# Mutational analysis of a minibinder against a DUF1048 domain-containing protein

The target is a DUF1048 domain-containing protein from *Enterococcus villorum*.

Target sequence: MMFRKMIEEKKDWHAYMNRVKKLPEDYQMVYKECRKYFFKVLSVETFQMAECLQEILDLFEEGSTNGKAVLDITGKDIAAFCDGLIESQKY

Starting minibinder: MSEEEKLEKIEAFKEKLIRVAGFLLYMQIGDEEAVDEFIIGVEEGDEEKIEKFKEYLSDDKHRGEMNVANELERKYKEAEELEEELQ

Co-folded model of the target and the binder:
């Protein structure tokens, strides 16, 4: 009973990860690098980090659907891209 | 804002904390069961479960994950304290 309910409560997390897994491989690699960067940047609050990662997923889904290369979205400096997202959420 | 509206916002904040921090920890920690036990510990105030998870994260390679876990625990407890003050 209890861990069936816990599995159902995790359905949103699994659905989120399935969205990431459906991205092209190059997008998935850059998404992982963005996630690693946010976990190394100690100035990012939990809600900020989650919002940035959700925004990146939205951007990456749109970009891949429109046939863009992932680096056309992020630029070559992935850390600068992530820093920009962090700054944009403060305003 | 009425007392009832304040209590509803605090409960919604607690739920959002769990969902958001849980997503981040699940993505970084490959062991779903370990994250499950931590979240239960925070929700139930079970310090043994909380400390077990922090021991899991005790090395320097998990500093970001530890920060998320500490932030969840702290903010959740603060929200519960505020809730108790409002009754």
């Amino acid at each position: 009973m209890m861990f069936r309910k816990m599995i159902e409560e995790k359905k949103d997390w699994h659905a989120y990860m399935n969205r990431v897994k459906k991205l092209p491989e190059d997008y998935q690699m850059v998404y992982k690098e963005c996630r690693k960067y946010f976990f190394k940047v100690l100035s990012v609050e939990t809600f900020q980090m989650a919002e940035c990662l959700q925004e990146i997923l939205d951007l990456f889904e749109e970009g891949s659907t429109n046939g863009k290369a992932v680096l056309d979205i992020t630029g070559k400096d992935i850390a600068a891209f992530c820093d920009g997202l962090i700054e944009s959420q403060k305003y | 804002m009425s007392e009832e509206e304040k209590l509803e916002k605090i409960e919604a904040f607690k739920e959002k904390l769990i969902r958001v921090a849980g997503f981040l920890l699940y993505m970084q920690i490959g062991d779903e069961e370990a994250v499950d036990e931590f979240i239960i510990g925070v929700e139930e105030g079970d310090e043994e479960k909380i400390e077990k998870f922090k021991e899991y994260l005790s090395d320097d390679k998990h500093r970001g994950e530890m920060n998320v876990a500490n932030e969840l625990e702290r903010k959740y407890k603060e929200a519960e304290e505020l809730e108790e003050e409002l009754q």

All structures and binding outcomes described here are computed, and none is measured.

## 1. M27K

The binder mutation M27K is predicted to impair binding severely. In the starting design, M27 of helix 1 rests against target residues Y16, R35 and L53. The lysine variant yields no reliable model, possibly because it brings a positive charge into partly nonpolar surroundings beside an arginine.

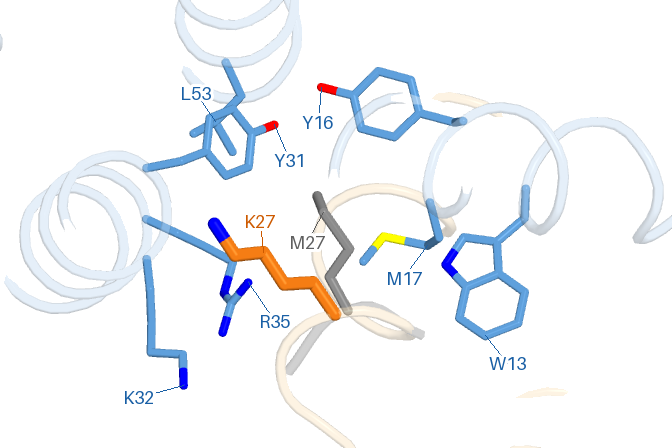
M27K, overlaid on the earlier pose near target Y16, R35 and L53, with the old side chain gray, the new one orange and target residues blue. These views use one predicted model apiece and draw its polar contacts as dashes; the description keeps to bonds found in a majority of the models.

## 2. K16R

K16R, in helix 1, leaves predicted binding essentially unchanged. Arginine keeps lysine's contact with target F47 and adds a salt bridge to target E51. Any gain may be offset elsewhere, as binder E43 comes near the like-charged target E9. The starting design is retained.

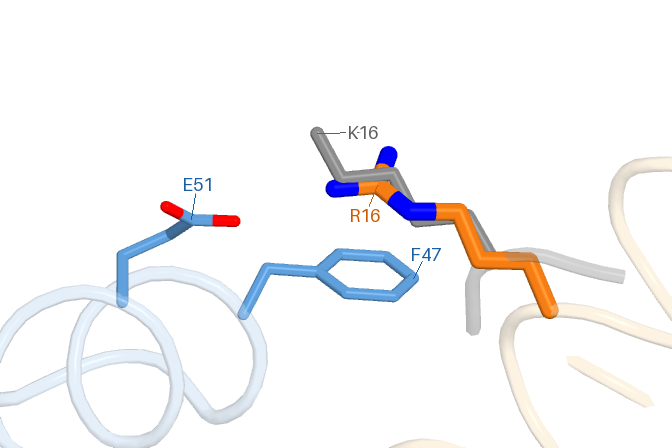
K16R beside target F47 and E51.

## 3. F13Y

F13Y scores level with the starting design and is not kept. Either ring at this helix 1 position lies against target F47, and the added hydroxyl finds no new partner.

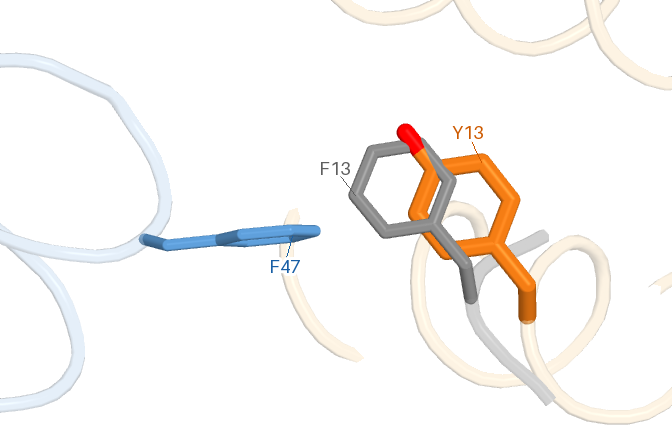
F13Y with target F47.

## 4. A21S

A21S is computed to be favorable and gives the best design so far. Both side chains, on helix 1, only graze target T46, so direct contact does not explain the gain. In helix 4, binder N67 and V68 now meet target S43, with N67 forming a hydrogen bond, while binder E71 loses one to T46. A small shift in how the binder sits may be responsible.

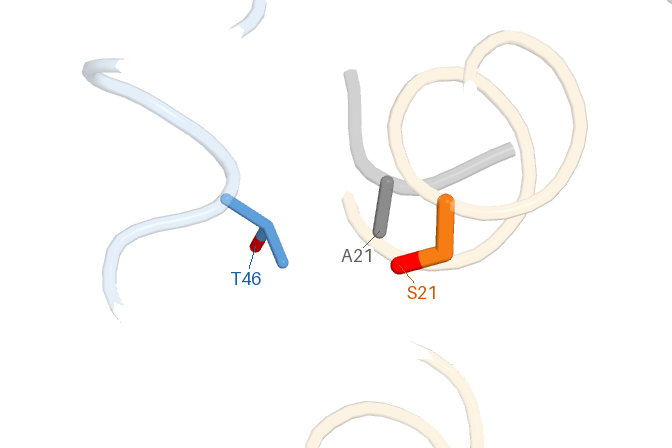
A21S next to target T46.

## 5. Y26R

With Y26R added, the binder is predicted to bind more tightly, and A21S/Y26R is carried forward. Like tyrosine, arginine reaches from helix 1 to target K10 and W13. Binder F23 also gains contact with target A50, and binder D36 with K10. Arginine's long chain and flat, charged tip may suit the tryptophan ring, although the contacts do not establish this.

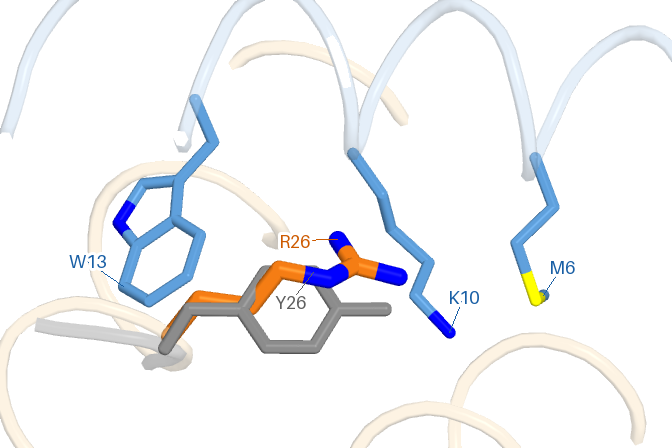
Y26R among target M6, K10 and W13.

## 6. Q28R

Q28R scores far below the best design so far. Q28, in helix 1, hydrogen-bonds to target R35 and lies against both R35 and F39. Arginine preserves the packing but replaces the hydrogen bond with a close approach of positive charges, the likely cause of the penalty. Binder N67 also loses its hold on target S43.

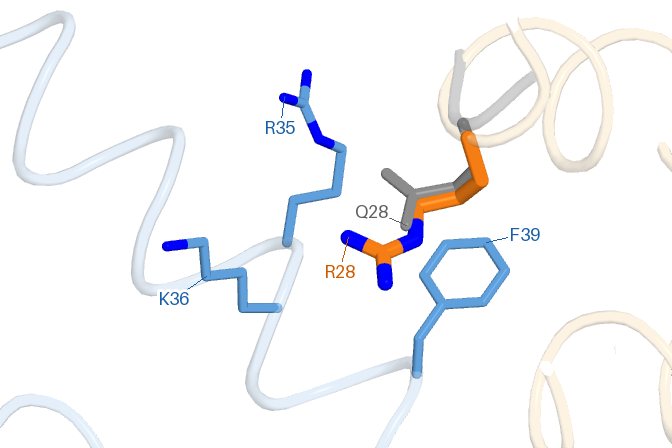
Q28R facing target R35, K36 and F39.

## 7. R26G

R26G is computed to be strongly unfavorable. Glycine gives up arginine's contact with target K10 and hardly reaches target W13, while binder M27 slips away from target L53. Removing the side chain probably uncovers useful surface, and glycine may also destabilize helix 1.

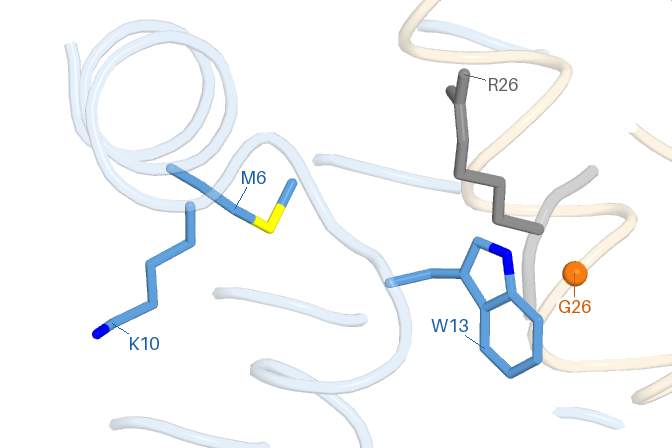
R26G near target M6, K10 and W13.

## 8. V20M

The V20M variant is predicted to bind more weakly than A21S/Y26R. Valine, in helix 1, sits against target T46 and F47, whereas methionine keeps F47 but trades T46 for A50. Binder N67 and V68 also part from target S43, suggesting that the longer side chain disturbs the fit.

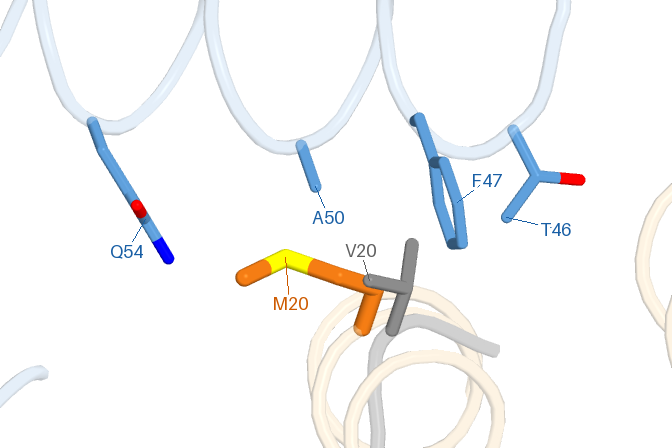
V20M with target T46, F47, A50 and Q54.

## 9. V68I

V68I, in helix 4, is predicted to impair binding. Valine touches target S43 and T46, but isoleucine meets target F39 and M49 instead, and binder N67 loses its hydrogen bond to S43. Although the new partners are more hydrophobic, the extra bulk seems to displace this part of the helix.

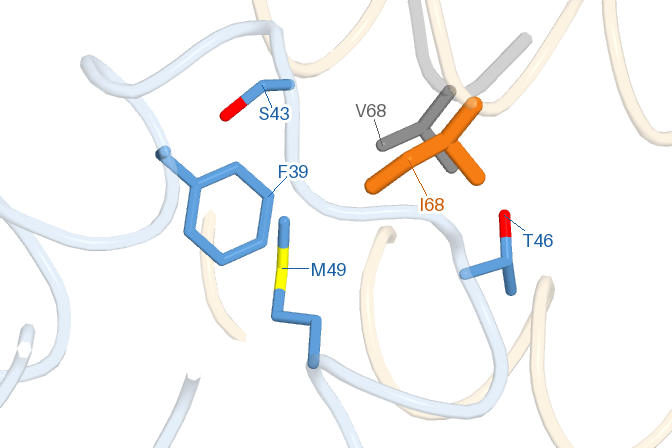
V68I among target F39, S43, T46 and M49.

## 10. L24S

L24S scores well below the best design so far, by a large margin. L24 projects from helix 1 into a mostly nonpolar patch formed by target F39, T46, M49 and A50. Serine only brushes F39 and M49, and probably leaves the patch underfilled. The hydrogen bond between binder Q28 and target R35 disappears too.

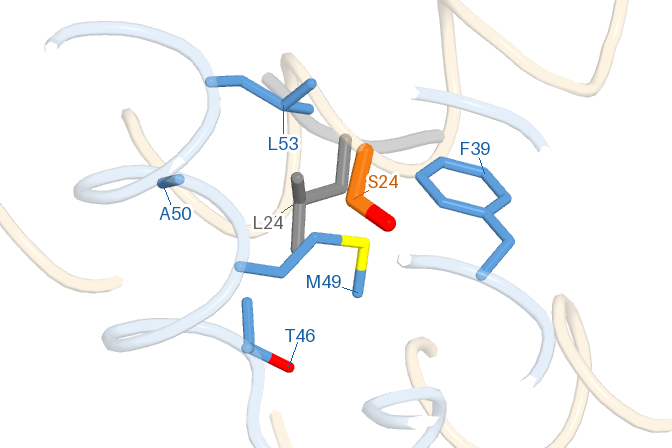
L24S opposite target F39, T46, M49, A50 and L53.

## 11. E65M

E65M, in helix 4, is computed to be unfavorable. Both glutamate and methionine contact target F39, so the more hydrophobic residue gains no new partner. The cost may be indirect, since binder Q28 separates from target R35 and binder E15 loses a salt bridge to target K5.

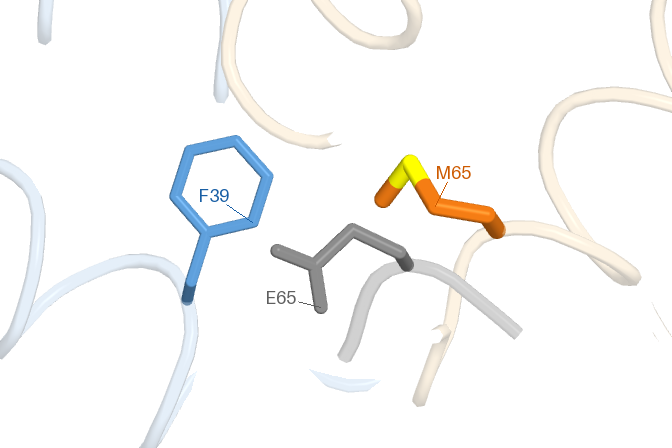
E65M alongside target F39.

## 12. L24E

L24E is predicted to weaken binding drastically. No dependable complex emerges, so the glutamate's contacts are unknown. Taking leucine's place against target F39, T46, M49 and A50 would presumably bury a charge without a partner, adding a desolvation cost to the loss of packing.

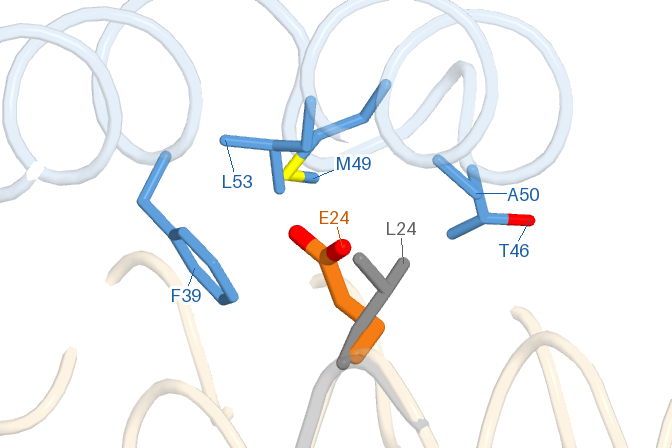
L24E, superposed on the earlier pose, with target F39, T46, M49, A50 and L53.

## 13. M27Q

M27Q is predicted to improve binding, making A21S/Y26R/M27Q the best design so far. Methionine lay against target Y16, R35 and L53. Glutamine lies against target M17 and R35 and hydrogen-bonds to target Y31 and R35, including a bond to R35 that involves the backbone. A neutral amide appears to satisfy these polar groups as methionine cannot, without the repulsion expected of lysine.

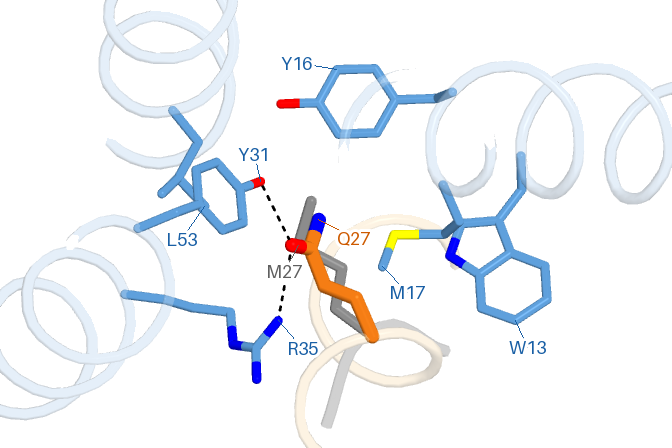
M27Q surrounded by target Y16, M17, Y31, R35 and L53.

## 14. E65Q

E65Q scores below the best design so far. Contact with target F39 persists, but binder Q27 loses its backbone hydrogen bond with target R35, and binder E32 leaves target W13. Since both neutral replacements are unfavorable, the negative charge may help near this basic part of the target, though E65 shows no salt bridge to it.

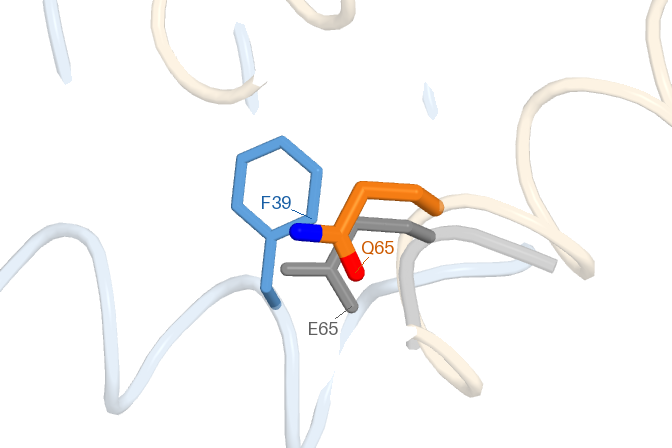
E65Q beside target F39.

## 15. R26E

The binder carrying R26E is predicted to bind more weakly. Glutamate still touches target W13 but loses arginine's contact with target K10, and forms no salt bridge despite the opposite charge. Together with the tyrosine and glycine results, this suggests that position 26 needs enough reach to span both residues.

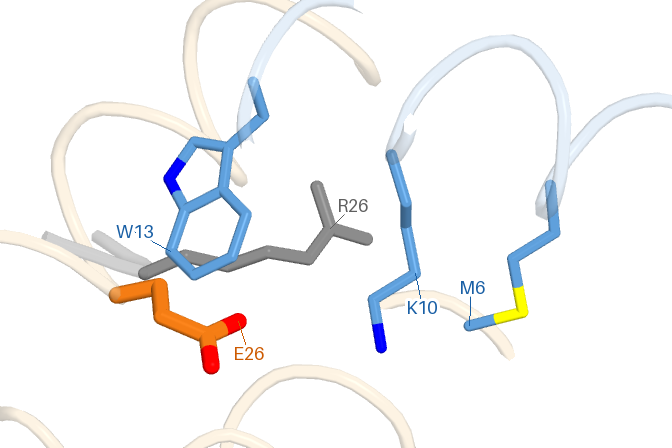
R26E with target M6, K10 and W13.

## 16. L17V

L17V is computed to be roughly neutral and is not adopted. Valine maintains leucine's contact from helix 1 to target F47, so a smaller hydrophobic residue seems sufficient. A new hydrogen bond from binder K75 to target T46 brings no net advantage.

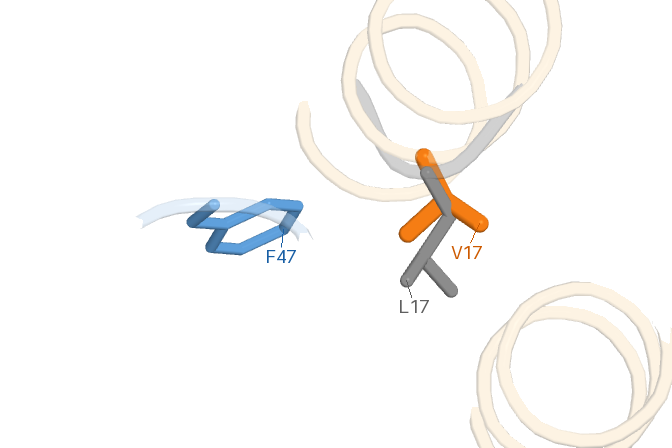
L17V next to target F47.

## 17. D36Q

D36Q is predicted to impair binding. D36, in helix 2, contacts target M6 and forms a salt bridge with target K10, whereas glutamine keeps only M6. Binder R26 and E32 also lose packing against K10, which suggests that the aspartate helps hold this lysine in place.

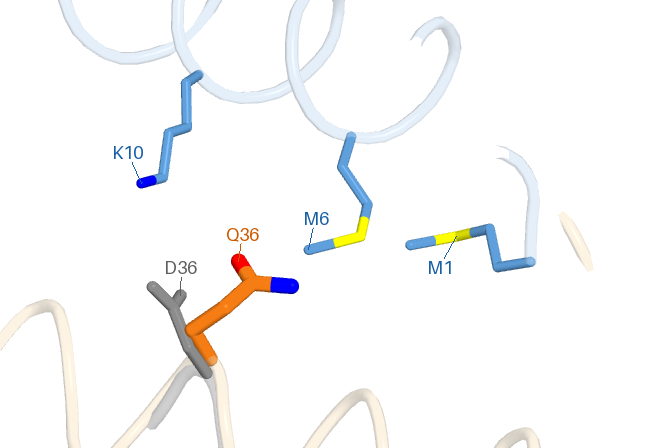
D36Q near target M1, M6 and K10.

## 18. V20I

V20I scores on a par with the best design so far, and valine stays. Isoleucine retains target T46 and F47 and also reaches A50. Unlike methionine, it shares valine's branching near the backbone, which may be why it preserves the fit.

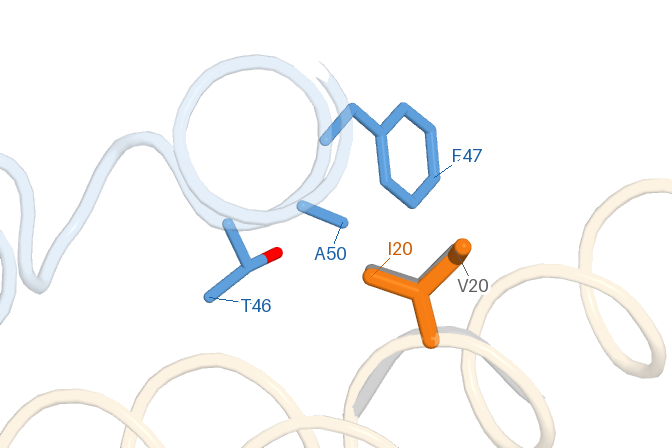
V20I with target T46, F47 and A50.

## 19. L24V

L24V makes little difference to predicted binding and is not carried forward. Valine keeps target M49 and A50 and exchanges T46 for F39, apparently covering the nonpolar patch as serine could not. Binder Q27 loses a hydrogen bond to target R35, perhaps balanced by new ones between binder E71 and target T46.

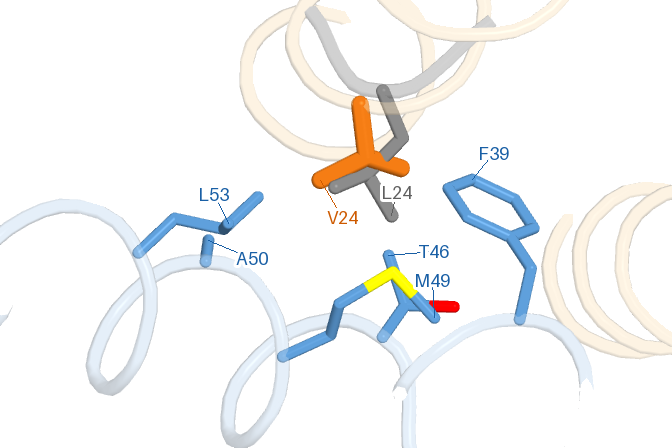
L24V among target F39, T46, M49, A50 and L53.

## The final design and what the target favors

The best design overall is A21S/Y26R/M27Q, which has a confidently modelled interface and scores far above the starting design.

Final sequence: MSEEEKLEKIEAFKEKLIRVSGFLLRQQIGDEEAVDEFIIGVEEGDEEKIEKFKEYLSDDKHRGEMNVANELERKYKEAEELEEELQ

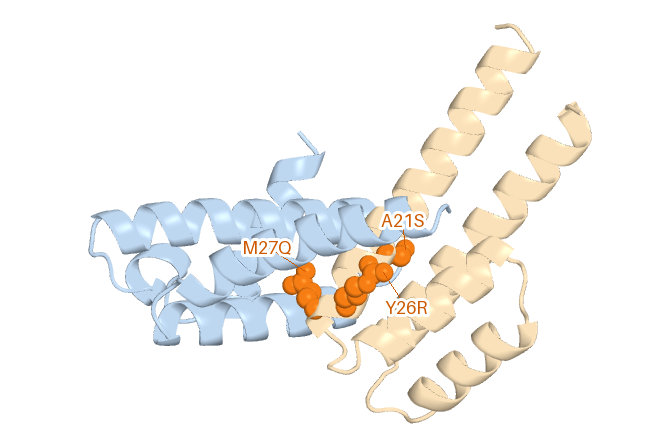
The final complex, with the target pale blue, the binder pale orange and the side chains that differ from the start as orange spheres.

The predictions favor a nonpolar face on binder helix 1. Position 24 needs a hydrophobic residue, leucine or valine, against target M49 and A50. Position 20 suits valine or isoleucine against target T46 and F47. Positions 13, 16 and 17, also around F47, tolerate the conservative mutations tried. Serine is preferred to alanine at 21, apparently for indirect reasons.

Around this face, the favored chemistry is polar. Neutral glutamines at binder positions 27 and 28 hydrogen-bond to target R35, and Q27 also to target Y31. A long side chain at 26, with arginine the best tested, spans target K10 and W13, while acidic binder residues E32 and D36 pair with K10. In helix 4, the models prefer glutamate at 65, beside target F39, and valine at 68, near target S43.

The largest predicted penalties come from positive charge facing target R35, from serine or glutamate at binder position 24, and from glycine at 26. Methionine at 20, glutamate at 26, isoleucine at 68 and removal of the negative charge at 36 or 65 carry smaller predicted costs and are also best avoided.